Biochemist: The target is an SMI1/KNR4 family protein from Streptomyces: MSEPTVPDPAWWQADPDRWELLAFDGRYDAEGLPYDAGWKDREEVLDLLLADPGPCSADFARFLLRQEILGHGHAWGYSDRIGMAALLVAEQRRIEDVWLLWDAKSRSFDTFCGLPDAFLVVNGVERTLEYIRGSDDSGRDWCLEFLDGMASVTDEAVAEKLVRIREYYGELRELRSDEPA

The starting minibinder is: MSESARELMELLLKYVGKMSKGMKHTKEFFKRALKQDVKRVERNPTPENLEKFVARMERIADYIFENNPGLTEEEKEEIRNAIERFREQYLG

Here is the predicted structure of the unmutated complex.
């Protein structure tokens, strides 16, 4: 079992100037794909945040999600890190975050297929549709098109899915920290 | 390489077009993603990039299968076989 190599979440949340240490740095490998040197530290921070039942700074969660969005814009692949950050943002229950979550969902083919759609509607399926219909965001029409398939999904089913997703990330975290038998 | 990757793209685009009419923006997004993927693998056809290209074609196929319940098993096998032939030809 290895111990975390990053400071506790309280250290990060105390001073936003420190967040640049976790930023996507925009470097690219020889193939032209993003290198993202800080991804491992971000993963450890995300693991610690999801393990702690205490409150998470909304601004910090949004910062972490934005870094995963940037890293996924040029990459081939899906990392559970973007889902972990999106869960932290979705759990803030702020309806205006639907646009950041949609940005994550629609950022690449891989995130479109891999990011749980339940994150978009955590504030209520019908409430979210009404909010989006009244918005002038550039993603409005595509987001409404996508969510049309969710009109019959109940808010209870969404809540149950979020519980299963959090359990899944907890299982992944345990696998990363456990020693082989 | 370039010709075979484009043939696989054209097959997948055919089936993207068969997804529900209510998926207009999603279809356009997939068309752009497929074209970008072909250009990437044409520009730099390393074994690593070819593997990533094949993996992405498999994910697109899975999405098409989930969002087009009218596809026959023969149509699904057509797509699976095309991807496998590409893999065998270029990744051995």
């Amino acid at each position: 079992m290895s111990e975390p190599t990053v400071p506790d979440p309280a250290w990060w949340q105390a001073d936003p100037d420190r967040w640049e240490l976790l930023a996507f740095d925009g470097r690219y490998d020889a193939e032209g794909l993003p290198y993202d040197a800080g991804w491992k530290d971000r993963e450890e921070v995300l693991d610690l945040l999801l393990a702690d039942p205490g409150p998470c700074s909304a601004d910090f969660a949004r910062f972490l999600l934005r870094q995963e969005i940037l890293g996924h814009g040029h990459a081939w692949g899906y990392s559970d890190r973007i889902g972990m950050a999106a869960l932290l943002v979705a759990e803030q229950r702020r309806i205006e975050d639907v646009w950041l979550l949609w940005d994550a969902k629609s950022r690449s083919f891989d995130t479109f297929c891999g990011l749980p759609d339940a994150f978009l509607v955590v504030n209520g399926v019908e409430r979210t549709l009404e909010y989006i219909r009244g918005s002038d965001d550039s993603g409005r029409d595509w987001c409404l098109e996508f969510l049309d398939g969710m009109a019959s999904v109940t808010d209870e089913a969404v809540a149950e899915k979020l519980v299963r997703i959090r359990e899944y990330y907890g299982e992944l975290r345990e696998l990363r920290s456990d020693e082989p038998a | 390489m370039s010709e075979s990757a484009r043939e696989l793209m054209e097959l997948l685009l055919k089936y993207v077009g068969k997804m529900s009419k209510g998926m207009k923006h999603t279809k356009e997004f997939f068309k752009r993603a497929l074209k970008q993927d072909v250009k990437r693998v044409e520009r730099n056809p390393t074994p690593e990039n070819l593997e990533k290209f094949v993996a992405r074609m498999e994910r697109i196929a899975d999405y098409i299968f989930e969002n087009n319940p009218g596809l026959t098993e023969e149509e699904k096998e057509e797509i699976r076989n095309a991807i496998e032939r590409f893999r065998e030809q270029y990744l051995g």

Structural biologist: Every structure and effect on binding we discuss comes from computation, not experiment.

Biochemist: Is F29Y in the binder likely to harm binding?

Structural biologist: Yes, likely harmful. Phe29, in the binder's second helix, nestles against the target's Ser108, Phe109, Phe112 and Trp142. Tyrosine adds hydrogen bonds to the backbone of Ser108 and Phe109 but loses Phe112, so its hydroxyl may disturb a snug nonpolar fit. The starting design remains the baseline.

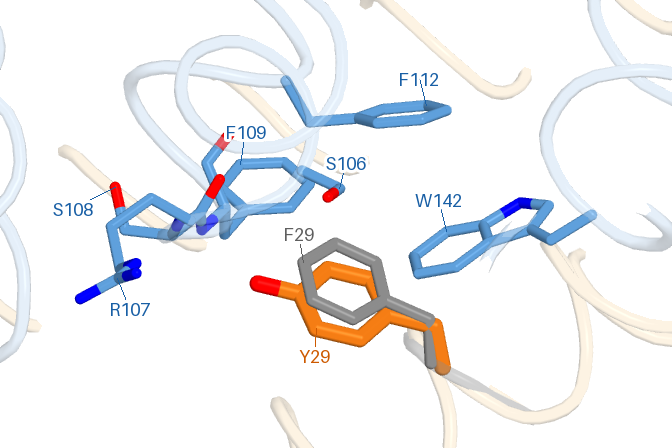
F29Y, with the old side chain gray, the new one orange, and target residues including Ser108, Phe109, Phe112 and Trp142 blue. Only one of the repeated predictions is pictured each time, with dashes for its possible hydrogen bonds; a bond that most other predictions lack is treated as absent in the text.

Biochemist: Would F29Y with D37E tighten or loosen the predicted grip?

Structural biologist: Loosen it greatly. Binder residue 37, also in helix 2, only grazes the target's Trp76 with either side chain. Tyr29 now loses the target's Ser108, and the binder's Phe53 leaves Trp76. Since this is worse than F29Y alone, the longer acid probably adds a cost.

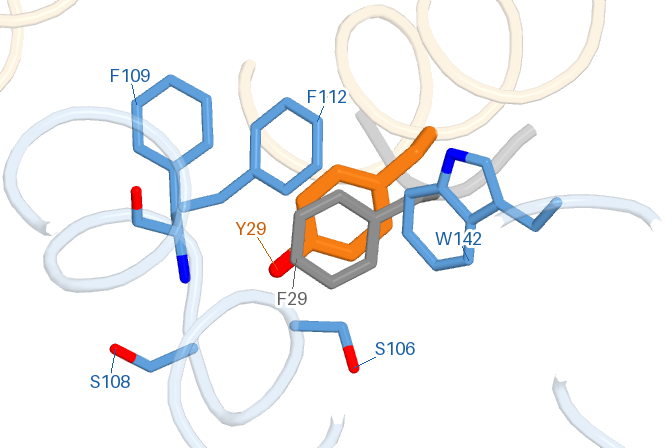
F29Y in the double mutant, near target Ser108, Phe109, Phe112 and Trp142.

Biochemist: Does H25I with K52E sacrifice binding strength?

Structural biologist: No, predicted strength is preserved, and the baseline stays. In helix 2, Ile25 lies against the target's Asp141, Trp142 and Glu145 as histidine does, keeping the backbone hydrogen bond to Glu145 but losing the side-chain one. In helix 3, residue 52 touches the target's Trp76 with either charge.

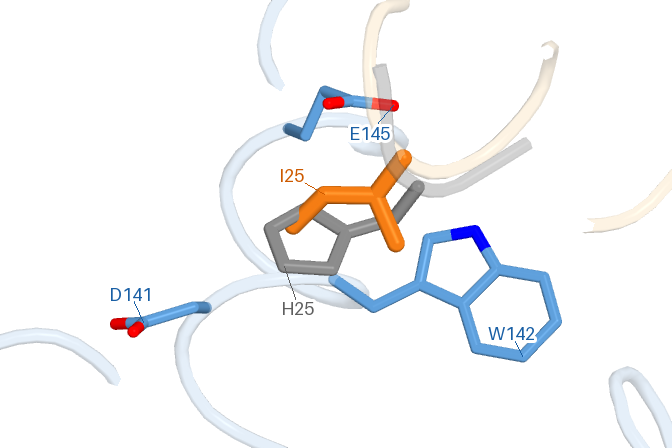
H25I beside target Asp141, Trp142 and Glu145.

Biochemist: Does the mutant with A33Q and M57Q weaken or strengthen the association?

Structural biologist: It strengthens it in the model and becomes the baseline. Ala33 in helix 2 hardly reaches the target's Phe109, whereas glutamine rests against Ser108 and Phe109 and hydrogen-bonds to the latter's backbone. The binder's Arg40 also gains a bond to the backbone of target Gly73. Residue 57 in helix 3 makes no lasting target contact either way, so Gln33 is the likelier contributor, though neither swap appears alone.

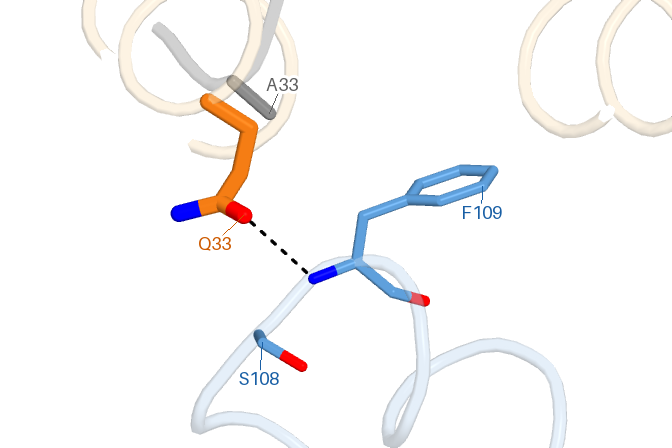
A33Q beside target Ser108 and Phe109.

Biochemist: Does D37M with Y63I improve binding?

Structural biologist: No, it is a predicted regression. Tyr63 in helix 3 spans the target's Phe109, Phe112 and Cys113, while isoleucine reaches only Cys113. Binder residue 37 switches from the target's Trp76 to Phe109. Either change could hurt, and new contacts from the binder's Val16 and Met23 apparently fail to compensate.

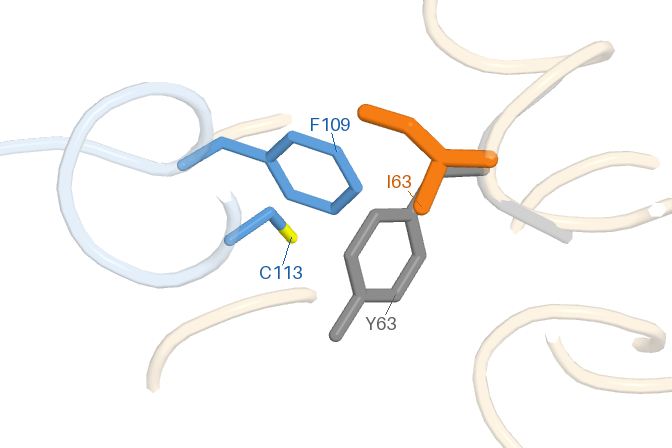
Y63I near target Phe109 and Cys113, with the old binder overlaid on the new pose.

Biochemist: Is F29I with R59Y likely to be harmful?

Structural biologist: Yes, likely very harmful. Of the target residues around the binder's Phe29, isoleucine retains only Trp142, and the binder's Gln33 loses its hydrogen bond. In helix 3, Tyr59 keeps arginine's contact with target Phe109 and adds packing and a backbone bond at Cys113. I suspect a short, branched side chain cannot replace the ring at 29, but the swaps are not separated.

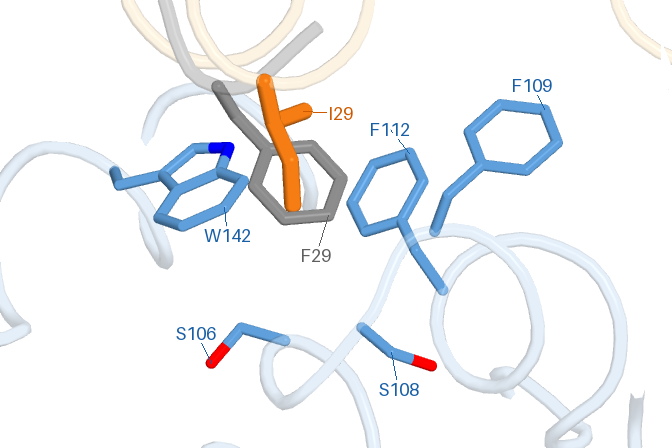
F29I with target Ser108, Phe109, Phe112 and Trp142.

Biochemist: Would M23N with H25F tighten or loosen the grip?

Structural biologist: Loosen it sharply, by prediction. Binder residue 23, in a loop, just brushes the target's Glu145 before and after, and Phe25 keeps histidine's partners. Farther away, the binder's Gln33, Arg40 and Tyr63 lose target Ser108, Gly73 and Phe109, respectively. The binder may sit differently, but the local contacts do not explain so large a drop.

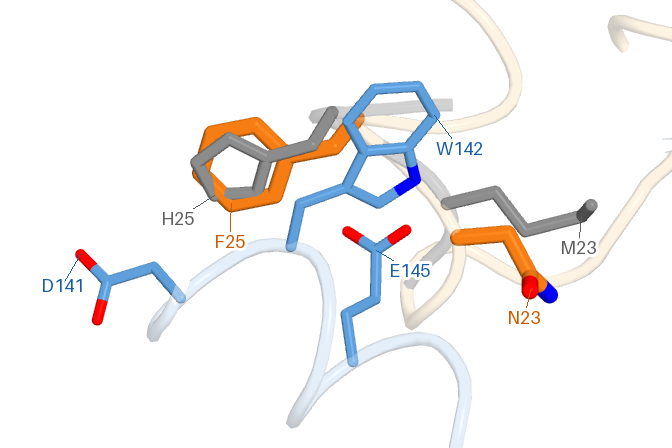
H25F and M23N near target Asp141, Trp142 and Glu145.

Biochemist: Does R32Y with F53H sacrifice strength?

Structural biologist: Yes, computed strength falls. Phe53 in helix 3 leans on the target's Trp76, and the smaller, more polar histidine does not. The binder's Asp37 loses that tryptophan too. In helix 2, Tyr32 gives up only arginine's glancing contact with target Trp142, so poorer packing around Trp76 seems the more plausible cause.

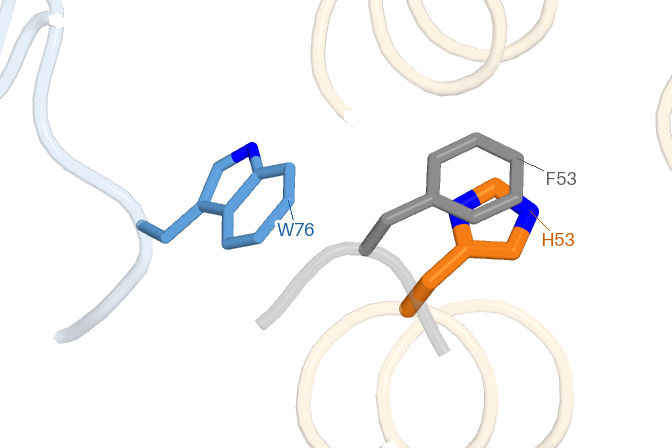
F53H beside target Trp76.

Biochemist: Does Q33E with I79V weaken or strengthen the association?

Structural biologist: Neither, in the model, so the baseline stands. The binder's Glu33 is shaped much like glutamine and reproduces its contacts with target Ser108 and Phe109, including the hydrogen bond. Residue 79, in helix 4, stays off the interface.

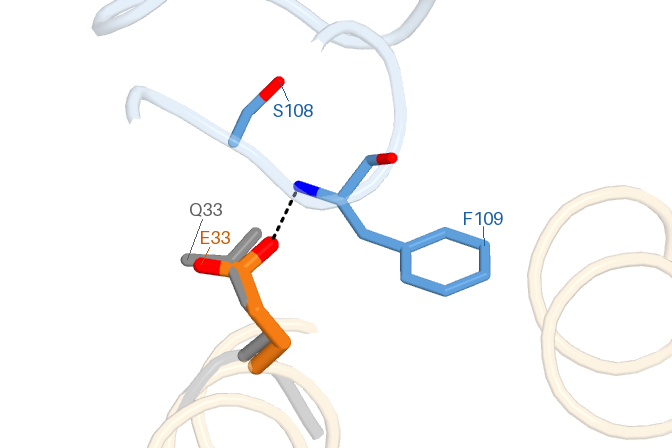
Q33E beside target Ser108 and Phe109.

Biochemist: Is H25L an improvement?

Structural biologist: Yes, a predicted improvement, and it joins the baseline. The binder's Leu25 keeps histidine's packing against target Asp141, Trp142 and Glu145, along with the backbone bond. Elsewhere, the binder's Val41 meets target Trp76 and its Thr46 bonds to the backbone of target Glu31, while some contacts lapse, including Arg40's bond to target Gly73. Leucine's shape may let the helix settle better. Greasiness alone is a doubtful explanation, because isoleucine and phenylalanine bring no gain here, although each comes with another swap.

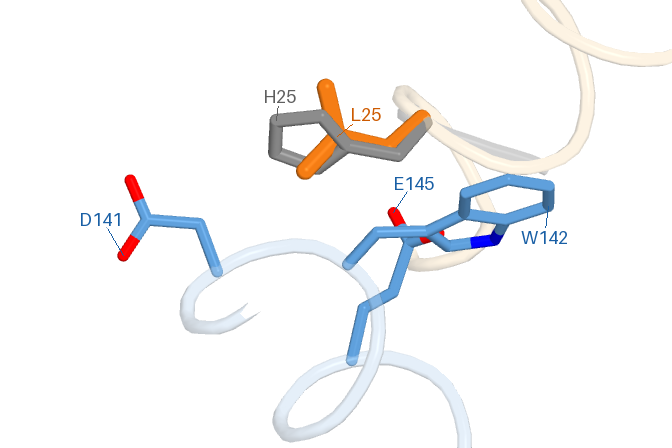
H25L beside target Asp141, Trp142 and Glu145.

Biochemist: Is D37N with N49S likely to harm binding?

Structural biologist: Yes, likely severely. Asn49 in helix 3 touches and hydrogen-bonds to the target's Trp76, and serine seems too short to do either. Binder residue 37 still meets Trp76, but Val41 and Thr46 lose their new contacts. That suggests Asn49 secures this end of the interface, though removing the charge at 37 could also matter.

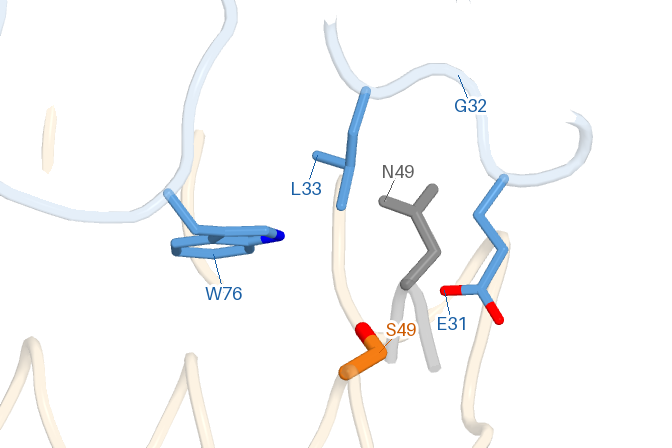
N49S near target Glu31, Gly32, Leu33 and Trp76.

Biochemist: Would K24E with E48A tighten or loosen the grip?

Structural biologist: Neither, likely, and the baseline is unchanged. Residue 24 in helix 2 bonds to target Glu145 through its backbone, which survives the charge reversal. In helix 3, Ala48 still touches the target's Glu31 while removing a negative charge beside it. Any relief from repulsion is apparently small or offset by K24E.

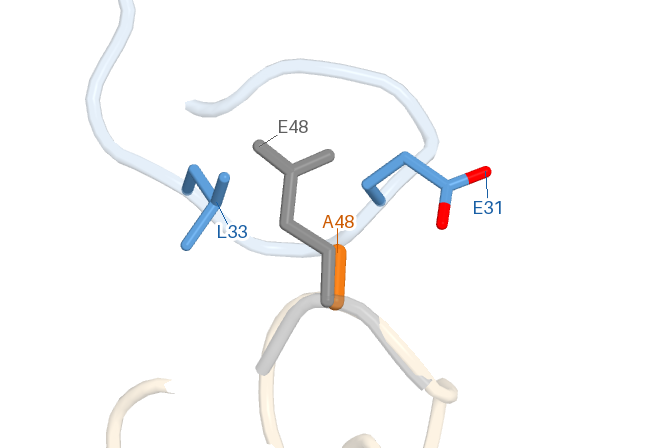
E48A near target Glu31 and Leu33.

Biochemist: Does R40L with I60L sacrifice strength?

Structural biologist: Yes, modelled strength drops. In this baseline, Arg40 in helix 2 lies against target Trp76 and bonds to the backbone of target His74. Leucine keeps the packing, but its side chain cannot donate a hydrogen bond. The binder's Thr46 and Glu48 also lose target Glu31. Residue 60 in helix 3 contacts target Phe109 either way, so I lean toward R40L as the cause.

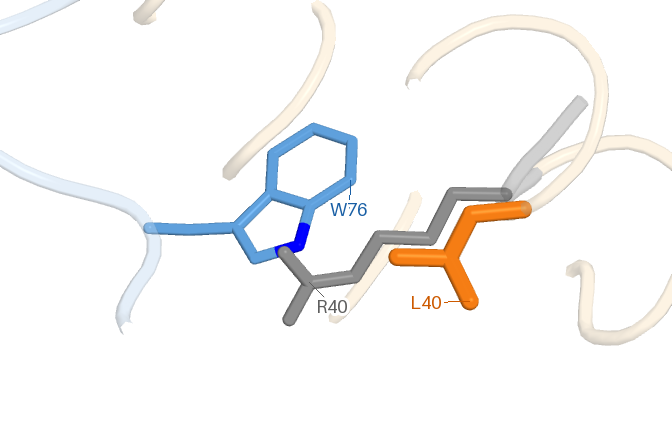
R40L beside target Trp76, with the old binder overlaid on the new pose.

Biochemist: Does Y63F weaken or strengthen the association?

Structural biologist: It is predicted to weaken it. The binder's Phe63 keeps tyrosine's contacts with target Phe109 and Cys113 and even adds Phe112, while the distant hold on target Glu31 thins. The hydroxyl seems to matter, but the nearby contacts do not show why.

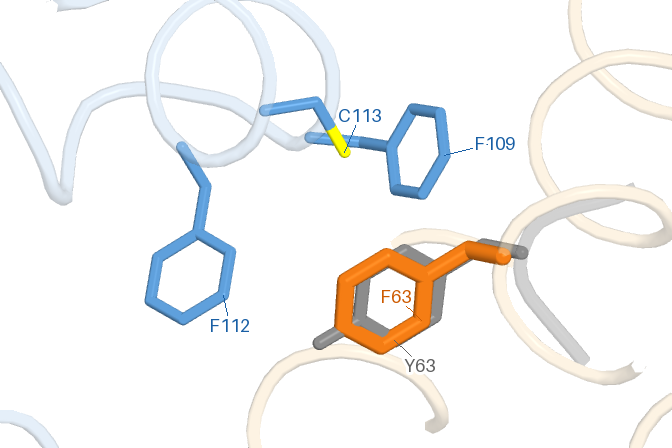
Y63F beside target Phe109, Phe112 and Cys113.

Biochemist: Does G22S represent an improvement?

Structural biologist: No, expected binding is neither better nor worse, so glycine stays. This binder loop position only skims the target's Glu145 with either residue.

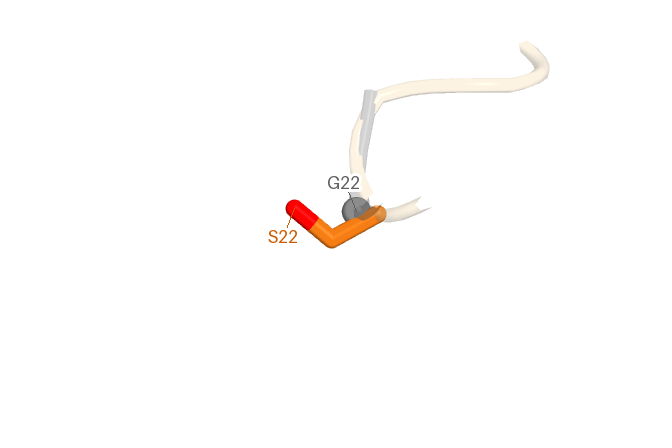
G22S, with no target residue close enough to be drawn.

Biochemist: Is F30L with E48A likely to be harmful?

Structural biologist: No, likely beneficial, and both swaps enter the baseline. In helix 2, Leu30 rests on target Phe109 as the bulkier phenylalanine does. Ala48 removes the like charge near target Glu31 and now touches target Leu33. Since E48A is neutral alongside K24E, the gain could come from leucine's fit, from charge relief that K24E masks, or from both.

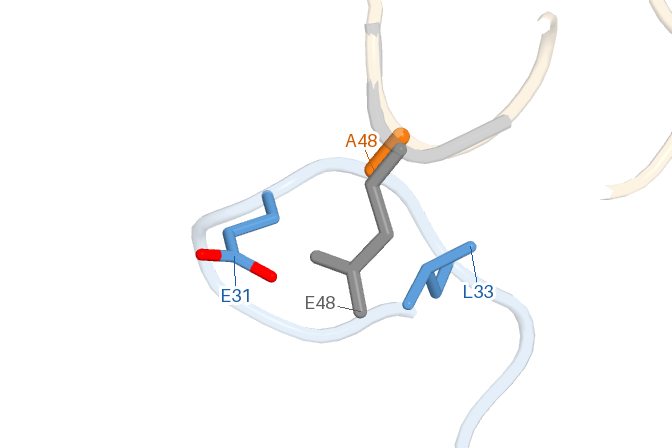
E48A with target Glu31 and Leu33.

Biochemist: Which design comes out best overall?

Structural biologist: The one carrying H25L, F30L, A33Q, E48A and M57Q. It is predicted to bind far better than the start, with a confidently modelled interface. Its sequence is: MSESARELMELLLKYVGKMSKGMKLTKEFLKRQLKQDVKRVERNPTPANLEKFVARQERIADYIFENNPGLTEEEKEEIRNAIERFREQYLG

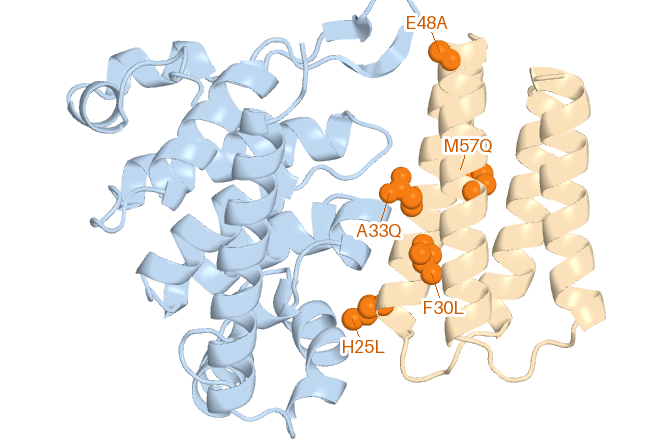
The whole final complex, with the target pale blue, the binder pale orange and side chains that differ from the start as orange spheres.

Biochemist: So what does this target want from a binder?

Structural biologist: The predictions favor helices 2 and 3 covering its aromatic side chains, with polar bonds around them. Against the target's Phe109, Phe112 and Trp142 patch, they favor phenylalanine at binder position 29, tyrosine at 63, and nonpolar support from Leu25, Leu30 and Ile60. Glutamine or glutamate at 33 reaches the target's backbone. Target Glu145 is held by the binder's backbone at 24 to 26 and its Thr26 side chain.

Around the target's Trp76, they favor the binder's Asp37, Val41 and Phe53 for packing, with Arg40 and Asn49 supplying hydrogen bonds. The binder's Arg56 and Arg59 pair with target Asp110, and a small, uncharged residue fits at 48.

They disfavor adding a hydroxyl at 29 or removing the one at 63. Less certainly, because the evidence comes from paired swaps, they also disfavor replacing Asp37, shortening Asn49, removing Arg40's polar tip, putting histidine at 53 or phenylalanine at 25, and trading the rings at 29 or 63 for isoleucine.